Biochemist: A loop tryptophan stands out at this site on our target, a DUF192 domain-containing protein from a Planctomycetota bacterium. The target sequence is: MTRRGLFILTLLLPFFHSGCNEPAPRREHDTRLRLKVGGRVLKTTVAYTDAARKMGLMHREALEEDEGMLFIFPVERKLSFWMRNTRVPLSIAFIDDLGKVMQIEDMRPFDETSVPSRFTVRYALEVEKGWYRKAGLKVGDSLPEFTRKVDPYKKLVK

The starting binder is a nanobody, numbered sequentially rather than by an antibody scheme: QVQLQESGGGLVAAGGSLRLSCAASGNISSFNVVGWYRQAPGKERELVASITIGGKTNYADSVKGRFTISRDNAKNTVYLAMASLKPEDTAVYYCAAQQGKYYYEGETSEDDYDYWGQGTQVTVSS

Modelled complex:
């Protein structure tokens, strides 16, 4: 004699349950910023907090097509970047406070050689290696509408 | 979790020498900048010296020519060699480190350091 029990799925969700010890969820990665870069549109995550800038694209397995990361710094300074803990081959653009591309460098996965900016810059923009060539971006180019699009994040920089 | 531990402090006569060590429980070669700070009683904490992963150094004017910062990645340690010590060098000395994808060229702001040691006392008697 085989008895099959009825599966009763009772889902009762009480309303108005706020977790007493849990902070509200935060999303640090947001690809909502769309930047026109050369002839292409980049889906750009903005790293405007100290923690987000220091993490960068470390530990990422891959980038999505046309994905990039914009680093926003509190002040215009000379910077050095490296590829420690960074699997994805990248290119970096160093960008001044006015949105002008001052320098472009390719960076190899896991390469711990420092990549210095030659100029004081306000922004760094990381993309998958080869993407700037496909976009036709050159040193000296200014990114269209850059200041307007970045300004809301600039006010949040820490 | 990275922890920094200072050692090599103690009591020394004026004109003497000490070498402080900063050891990390993690891999110190992952730090972009390591700095030594000091705090004397009743004073604000101040930079003594810093060194980048690339080997660039910065020194407070009060210690130039007397103190040398160095980095030994194989030993996972940063050193502060202190010579010609003065009573004014009496302080608690702290090691600090900054980590991540980037660092600023030149002086690193105190707020940019991610890890701090608990400090080691240096006392210079006259």
């Amino acid at each position: 004699m085989t008895r099959r029990g009825l599966f009763i799925l009772t889902l009762l969700l009480p309303f108005f349950h706020s977790g007493c010890n849990e902070p509200a969820p935060r999303r640090e990665h947001d690809t909502r910023l769309r930047l026109k870069v050369g002839g292409r549109v980049l889906k750009t995550t903005v790293a405007y907090t100290d923690a987000a800038r220091k993490m960068g694209l470390m530990h990422r397995e891959a980038l999505e097509e046309d994905e990039g990361m914009l680093f926003i710094f509190p002040v215009e300074r000379k910077l050095s970047f490296w590829m420690r803990n960074t699997r994805v081959p990248l290119s970096i653009a160093f960008i001044d406070d006015l949105g002008k591309v001052m320098q472009i460098e390719d960076m190899r996965p896991f390469d711990e050689t420092s990549v210095p900016s030659r100029f004081t810059v306000r922004y760094a923009l990381e993309v998958e290696k080869g993407w700037y060539r496909k976009a036709g971006l050159k040193v000296g180019d200014s990114l269209p509408e850059f200041t307007r699009k970045v300004d809301p994040y600039k006010k949040l920089v820490k | 979790q990275v922890q920094l531990q200072e050692s090599g402090g103690g009591l020394v006569a004026a004109g003497g020498s000490l070498r402080l060590s900063c050891a990390a429980s993690g891999n110190i070669s992952s730090f972009n900048v390591v700095g030594w700070y000091r705090q004397a009683p009743g004073k604000e904490r101040e930079l003594v010296a810093s060194i980048t992963i690339g080997g660039k150094t910065n020194y407070a004017d009060s210690v130039k020519g007397r103190f040398t910062i160095s980095r030994d990645n194989a030993k996972n340690t940063v050193y502060l060699a202190m010579a010609s010590l003065k009573p004014e060098d009496t302080a608690v000395y702290y090691c600090a480190a900054q980590q991540g994808k980037y660092y600023y060229e030149g002086e690193t702001s105190e707020d940019d350091y991610d890890y701090w040691g608990q400090g080691t006392q240096v006392t210079v008697s006259s």

How do they meet?

Structural biologist: All structures and outcomes here come from comparing computed models, not from measurement. That tryptophan, the target's W82, touches all three CDR loops. CDR3 supplies most of the interface, pairing its backbone with target K54, K78, S80 and W82. Each mutant is built on, and compared with, the best design so far, the incumbent.

Biochemist: True or false: K101->R + Y103->W, in CDR3, would boost affinity.

Structural biologist: True, predicted affinity goes up, and this becomes the incumbent. Arginine keeps lysine's backbone bonds and salt bridge to target E126, and also reaches target F81. The larger ring at 103 extends from target S80 onto W82 and S114. Either added contact could explain the gain.

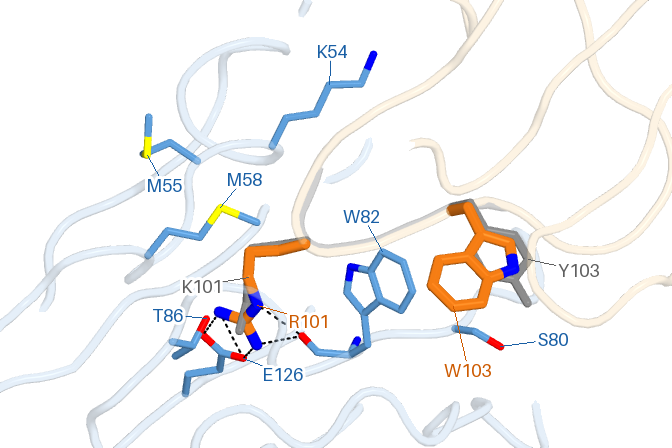
K101->R + Y103->W, with old side chains gray, new ones orange, and target residues including S80, W82 and E126 blue. These views use one predicted model apiece and draw its polar contacts as dashes; the discussion ignores those that don't recur across predictions.

Biochemist: Is Y102->N + E107->S a stronger binder than the incumbent, or a weaker one?

Structural biologist: A much weaker one, by prediction. Binder Y102 normally lies against target R53, K54, F73 and F81, while binder E107 bonds through its backbone to target R77. The mutant cannot be placed reliably, so blaming the lost ring is only an inference.

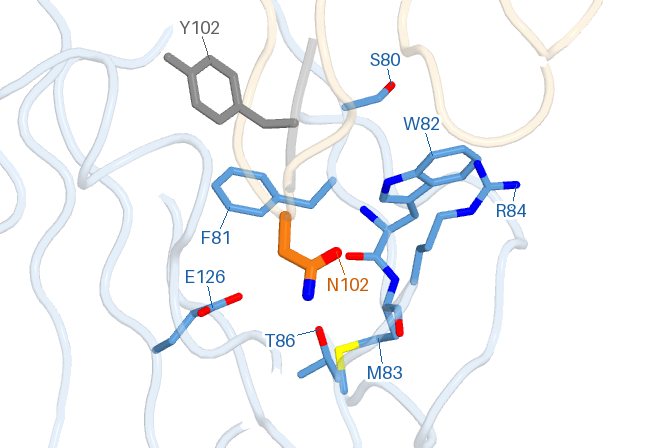
Y102->N laid onto the earlier design's pose, with target F81, W82 and E126.

Biochemist: Does N32->V + R101->W strengthen binding?

Structural biologist: No, predicted binding gets far weaker. N32, in CDR1, ordinarily touches target W82. The mutant's position is uncertain, but tryptophan at 101 cannot replace arginine's charge pairing with target E126.

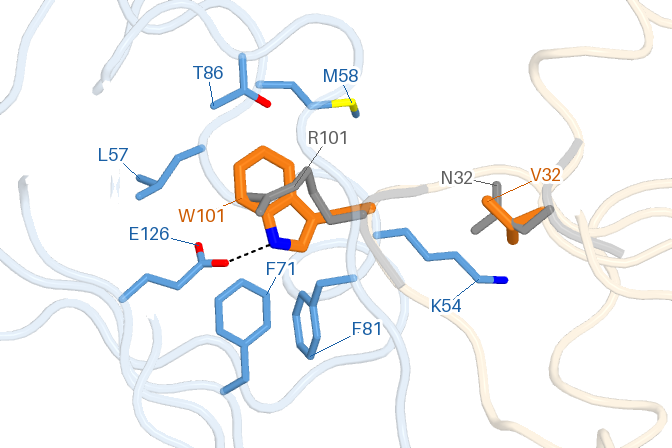
N32->V + R101->W, with target K54, M58, F81 and E126.

Biochemist: With N32->Q + R101->L, should we expect improvement?

Structural biologist: No, expect a steep decline. Glutamine still touches target W82, and leucine nestles against target K54, M55, G56 and M58. But the salt bridge to target E126 and backbone pairing with K54 disappear, apparently outweighing new hydrogen bonds elsewhere.

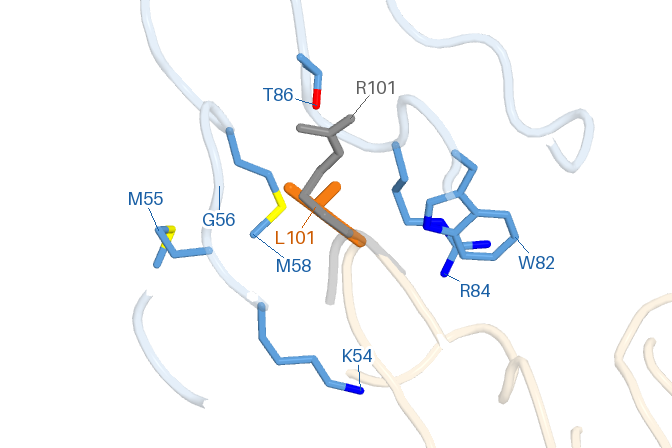
R101->L, with target K54, M55, G56 and M58.

Biochemist: Predict the direction in which N32->M + T108->Y shifts affinity.

Structural biologist: Neither direction; computed affinity is about unchanged, so the incumbent stays. Methionine leaves target W82, and tyrosine gives up threonine's faint brush with target R77. Contacts with target F81 and K78 also slip, at no evident cost.

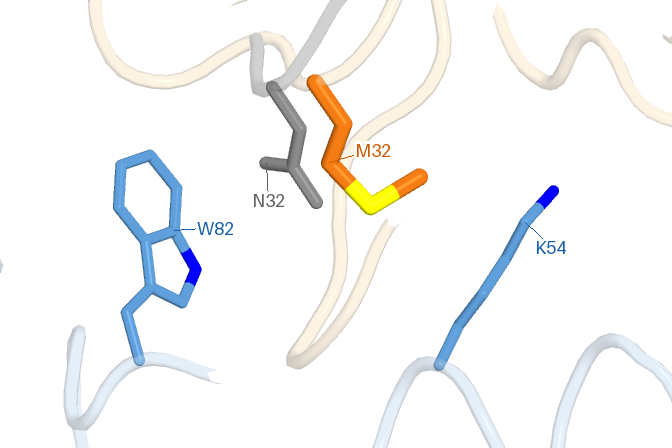
N32->M, with target K54 and W82.

Biochemist: Is Y104->H + T108->R an improvement or a regression?

Structural biologist: Neither; it is predicted to bind on par and is not kept. Tyrosine rests on target F73, R77 and L79. Histidine holds only R77 but adds a hydrogen bond to it, which may compensate. Arginine at 108 finds no lasting partner.

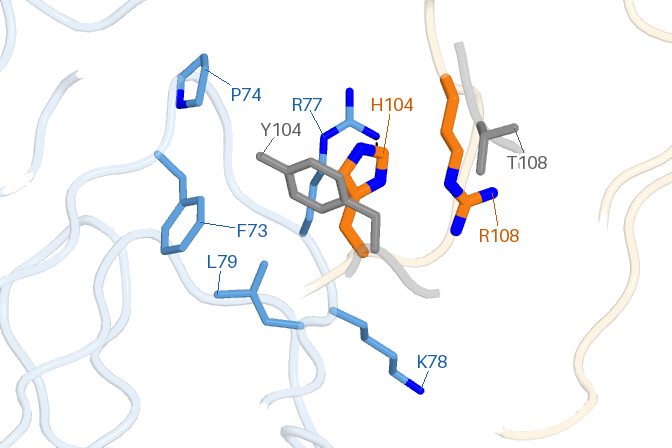
Y104->H + T108->R, with target F73, R77 and L79.

Biochemist: True or false: G100->A + Y104->T would boost affinity.

Structural biologist: False; modelled affinity goes down. Alanine keeps the backbone bond to target W82 and adds contact with K54. Threonine touches target R77 but misses F73 and L79, without histidine's hydrogen bond. That may be the cost, though alanine could share the blame.

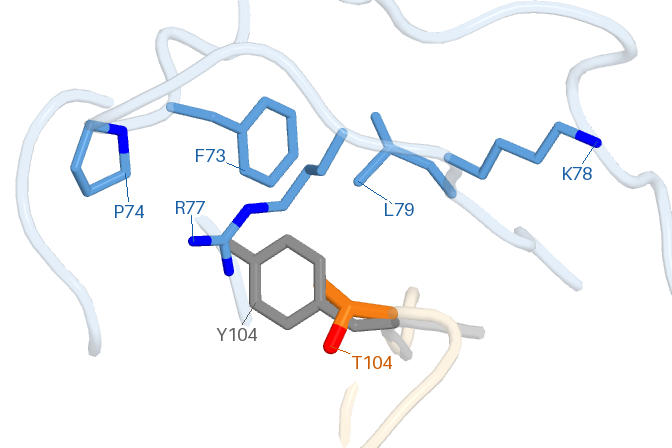
Y104->T, with target F73, R77 and L79.

Biochemist: Which describes R101->Y + Y102->A, stronger or weaker?

Structural biologist: Far weaker in the prediction, with no dependable binding arrangement. The pair removes both the charge facing target E126 and the ring against target F73 and F81, plausibly dislodging two adjacent anchors.

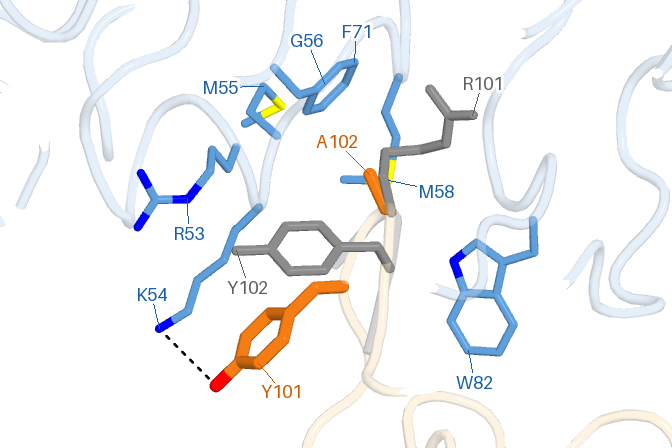
R101->Y + Y102->A, with target R53, K54, M58 and W82.

Biochemist: Does I53->S + G54->Q, in CDR2, strengthen binding?

Structural biologist: Yes, predicted binding strengthens, and both mutations carry forward. Serine maintains isoleucine's contact with target W82. Where glycine has no stable partner, glutamine lies against target T113 and S114 and hydrogen-bonds to the backbone of target E112 and S114. That new foothold is the likely benefit, although the mutations are not separated.

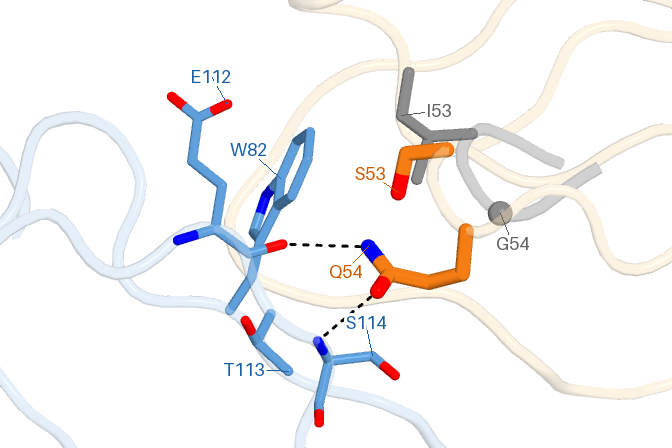
I53->S + G54->Q, with target W82, E112, T113 and S114.

Biochemist: Should we expect S53->G + Y104->Q to improve the binder?

Structural biologist: No, expect a large decline. Glycine lets go of target W82, and binder E107 loses its bond to target R77. Glutamine still touches all of tyrosine's partners, so the contacts hardly explain so large a drop. A looser CDR2 or the missing ring might contribute.

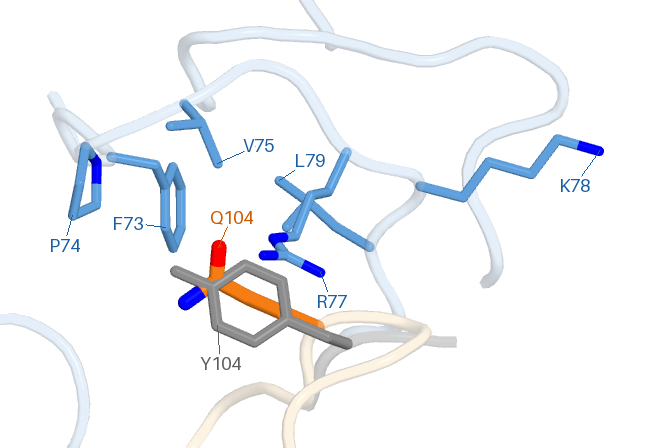
Y104->Q, with target F73, R77 and L79.

Biochemist: Which way does E105->R + D114->S shift affinity?

Structural biologist: Downward; predicted affinity drops. Arginine keeps the backbone pairing with target K78 and reaches target P116 and S117. However, serine reduces the salt bridge with target K54 to a hydrogen bond, and binder Q54 loses part of its foothold. Arginine's extra reach seems insufficient to offset these losses.

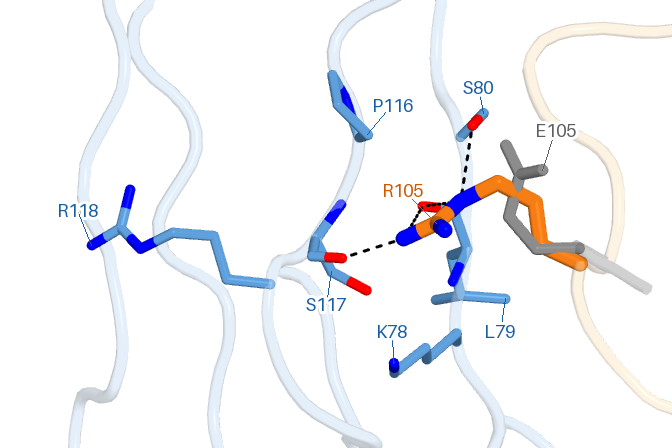
E105->R, with target K78, S80, P116 and S117.

Biochemist: Is S53->L + Y102->N an improvement or a regression?

Structural biologist: A severe predicted regression. No trustworthy placement emerges, so leucine's fit beside target W82 is unknown. Both mutants with asparagine at 102 fare this way, suggesting that a small amide cannot replace the ring against target F73 and F81.

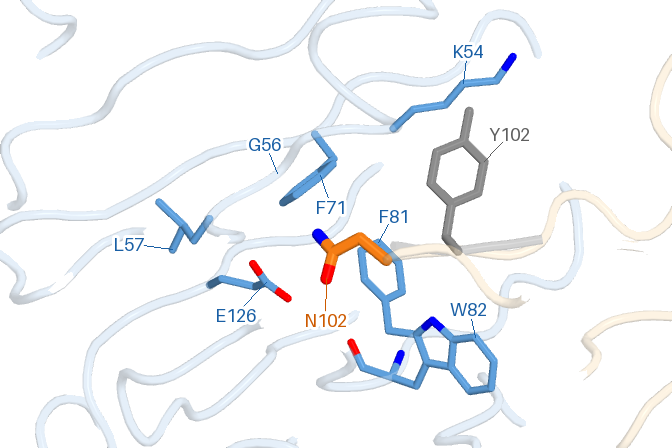
Y102->N, with target K54, F81 and W82.

Biochemist: True or false: Q98->R + Y102->F would boost affinity.

Structural biologist: True, computed affinity rises, making this the incumbent. Phenylalanine sheds the hydrogen bond to target R53 and contact with L79, yet stays against target R53, K54, F73 and F81, so the hydroxyl looks dispensable. Position 98, previously unengaged, now puts a positive charge near target K54, which would ordinarily repel. The contacts do not explain the gain.

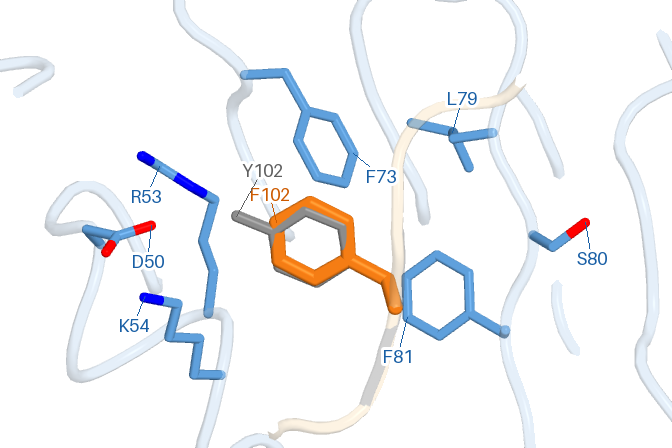
Y102->F, with target R53, K54, F73 and F81.

Biochemist: Is R98->V + R101->L stronger or weaker than that incumbent?

Structural biologist: Much weaker, as modelled. Valine removes the like charge beside target K54, and leucine keeps the backbone pairing with target K54 and W82. Yet the bridge to target E126 is missing again, suggesting that hydrophobic packing cannot substitute for it.

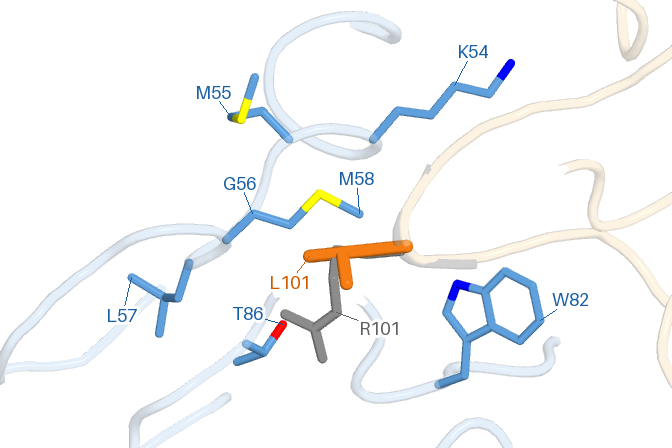
R101->L, with target K54, M55, M58 and W82.

Biochemist: Does R98->A + E105->G strengthen binding?

Structural biologist: No, predicted binding weakens. Alanine makes no persistent contact. Glycine retains backbone pairing with target K78 but loses glutamate's packing on target K78 and L79 and its hydrogen bond to S80. Binder W103 also loses packing, so a side chain at 105 may help seat this stretch of CDR3.

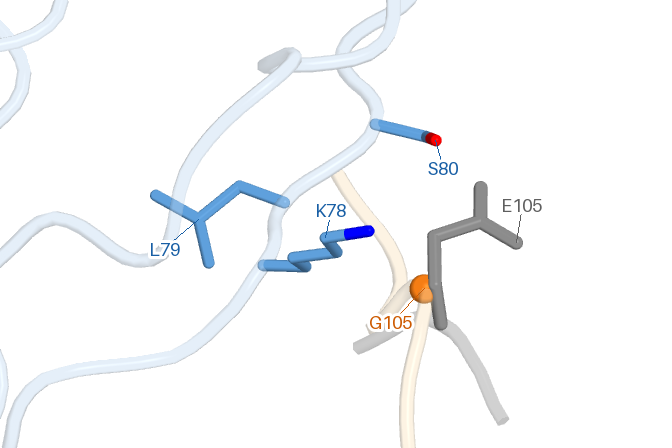
E105->G, with target K78, L79 and S80.

Biochemist: If we introduce R101->P + W103->Y, should we expect improvement?

Structural biologist: No, expect a sharp decline. Proline has neither a charge nor a backbone NH, and it loses the bridge to target E126 and the pairing with target K54. Tyrosine gives up tryptophan's reach to target W82 and S114. Both probably hurt.

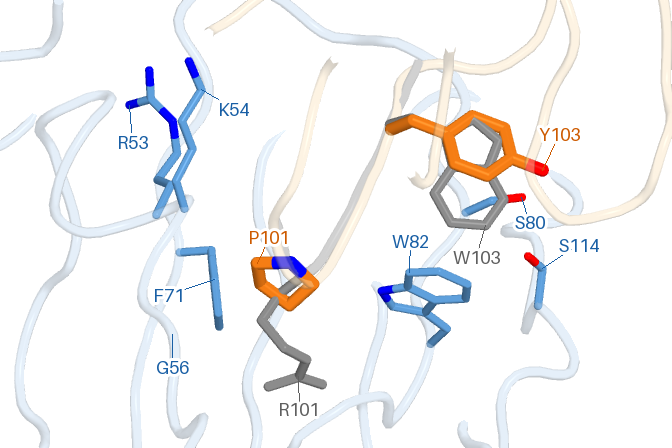
R101->P + W103->Y, with target K54, S80, W82 and S114.

Biochemist: Predict how Q54->E + W103->F shifts affinity.

Structural biologist: Downward; expected affinity falls a long way. Glutamate lacks glutamine's amide donor and loses the bond to target E112's backbone. Phenylalanine, like tyrosine, covers target S80 but misses W82 and S114. Either loss could matter.

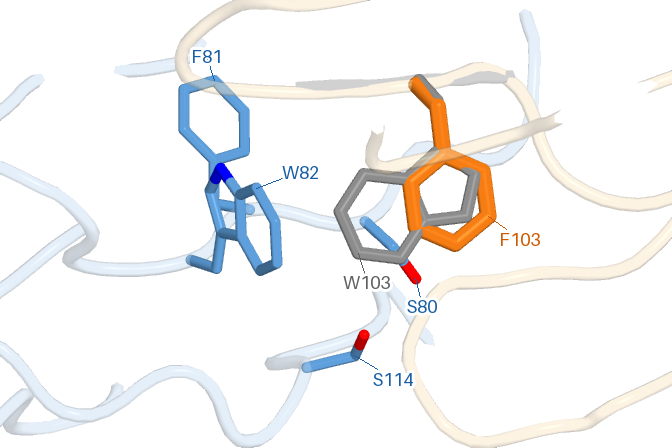
W103->F, with target S80, F81, W82 and S114.

Biochemist: Is N32->W + F102->S an improvement or a regression?

Structural biologist: A major regression, by prediction. Tryptophan spreads over target S80, F81 and W82, but serine loses the ring's contacts with target R53 and K54, and binder Q54 loses its hydrogen bonds to the target backbone. Added bulk in CDR1 apparently cannot make up for that.

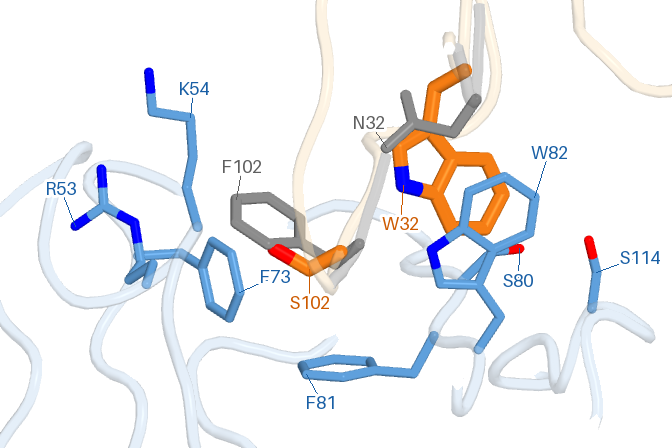
N32->W + F102->S, with target R53, K54, F73, F81 and W82.

Biochemist: Which design is best overall?

Structural biologist: The one carrying I53->S + G54->Q + Q98->R + K101->R + Y102->F + Y103->W. It is predicted to bind far better than the start, with a confidently modelled interface. Its sequence is: QVQLQESGGGLVAAGGSLRLSCAASGNISSFNVVGWYRQAPGKERELVASITSQGKTNYADSVKGRFTISRDNAKNTVYLAMASLKPEDTAVYYCAARQGRFWYEGETSEDDYDYWGQGTQVTVSS

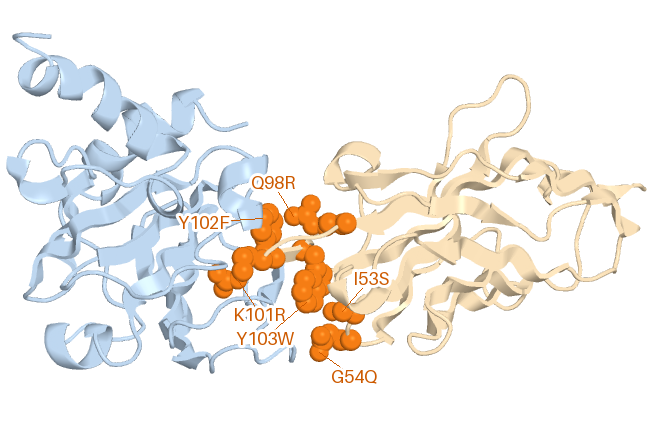
The whole final complex, with the target pale blue, the binder pale orange, and side chains that differ from the start as orange spheres.

Biochemist: What does this target want from a binder?

Structural biologist: The mutations come in pairs, so individual preferences are inferred. The predictions favor a CDR3 whose backbone pairs along target K78 to W82. On that frame, they favor arginine at 101 to meet target E126, phenylalanine or tyrosine at 102 between the target's helix and its F73 and F81, and tryptophan at 103 to span target S80, W82 and S114.

Around that core, they favor a ring at binder 104, glutamate at 105 and aspartate at 114, plus serine at 53 and glutamine at 54 to engage target W82 and the E112 to S114 loop. Binder positions 32 and 108 look more permissive, and arginine's value at 98 is unresolved. They disfavor removing the positive charge at 101, removing the ring at 102 or shrinking the one at 103, even when new contacts appear elsewhere.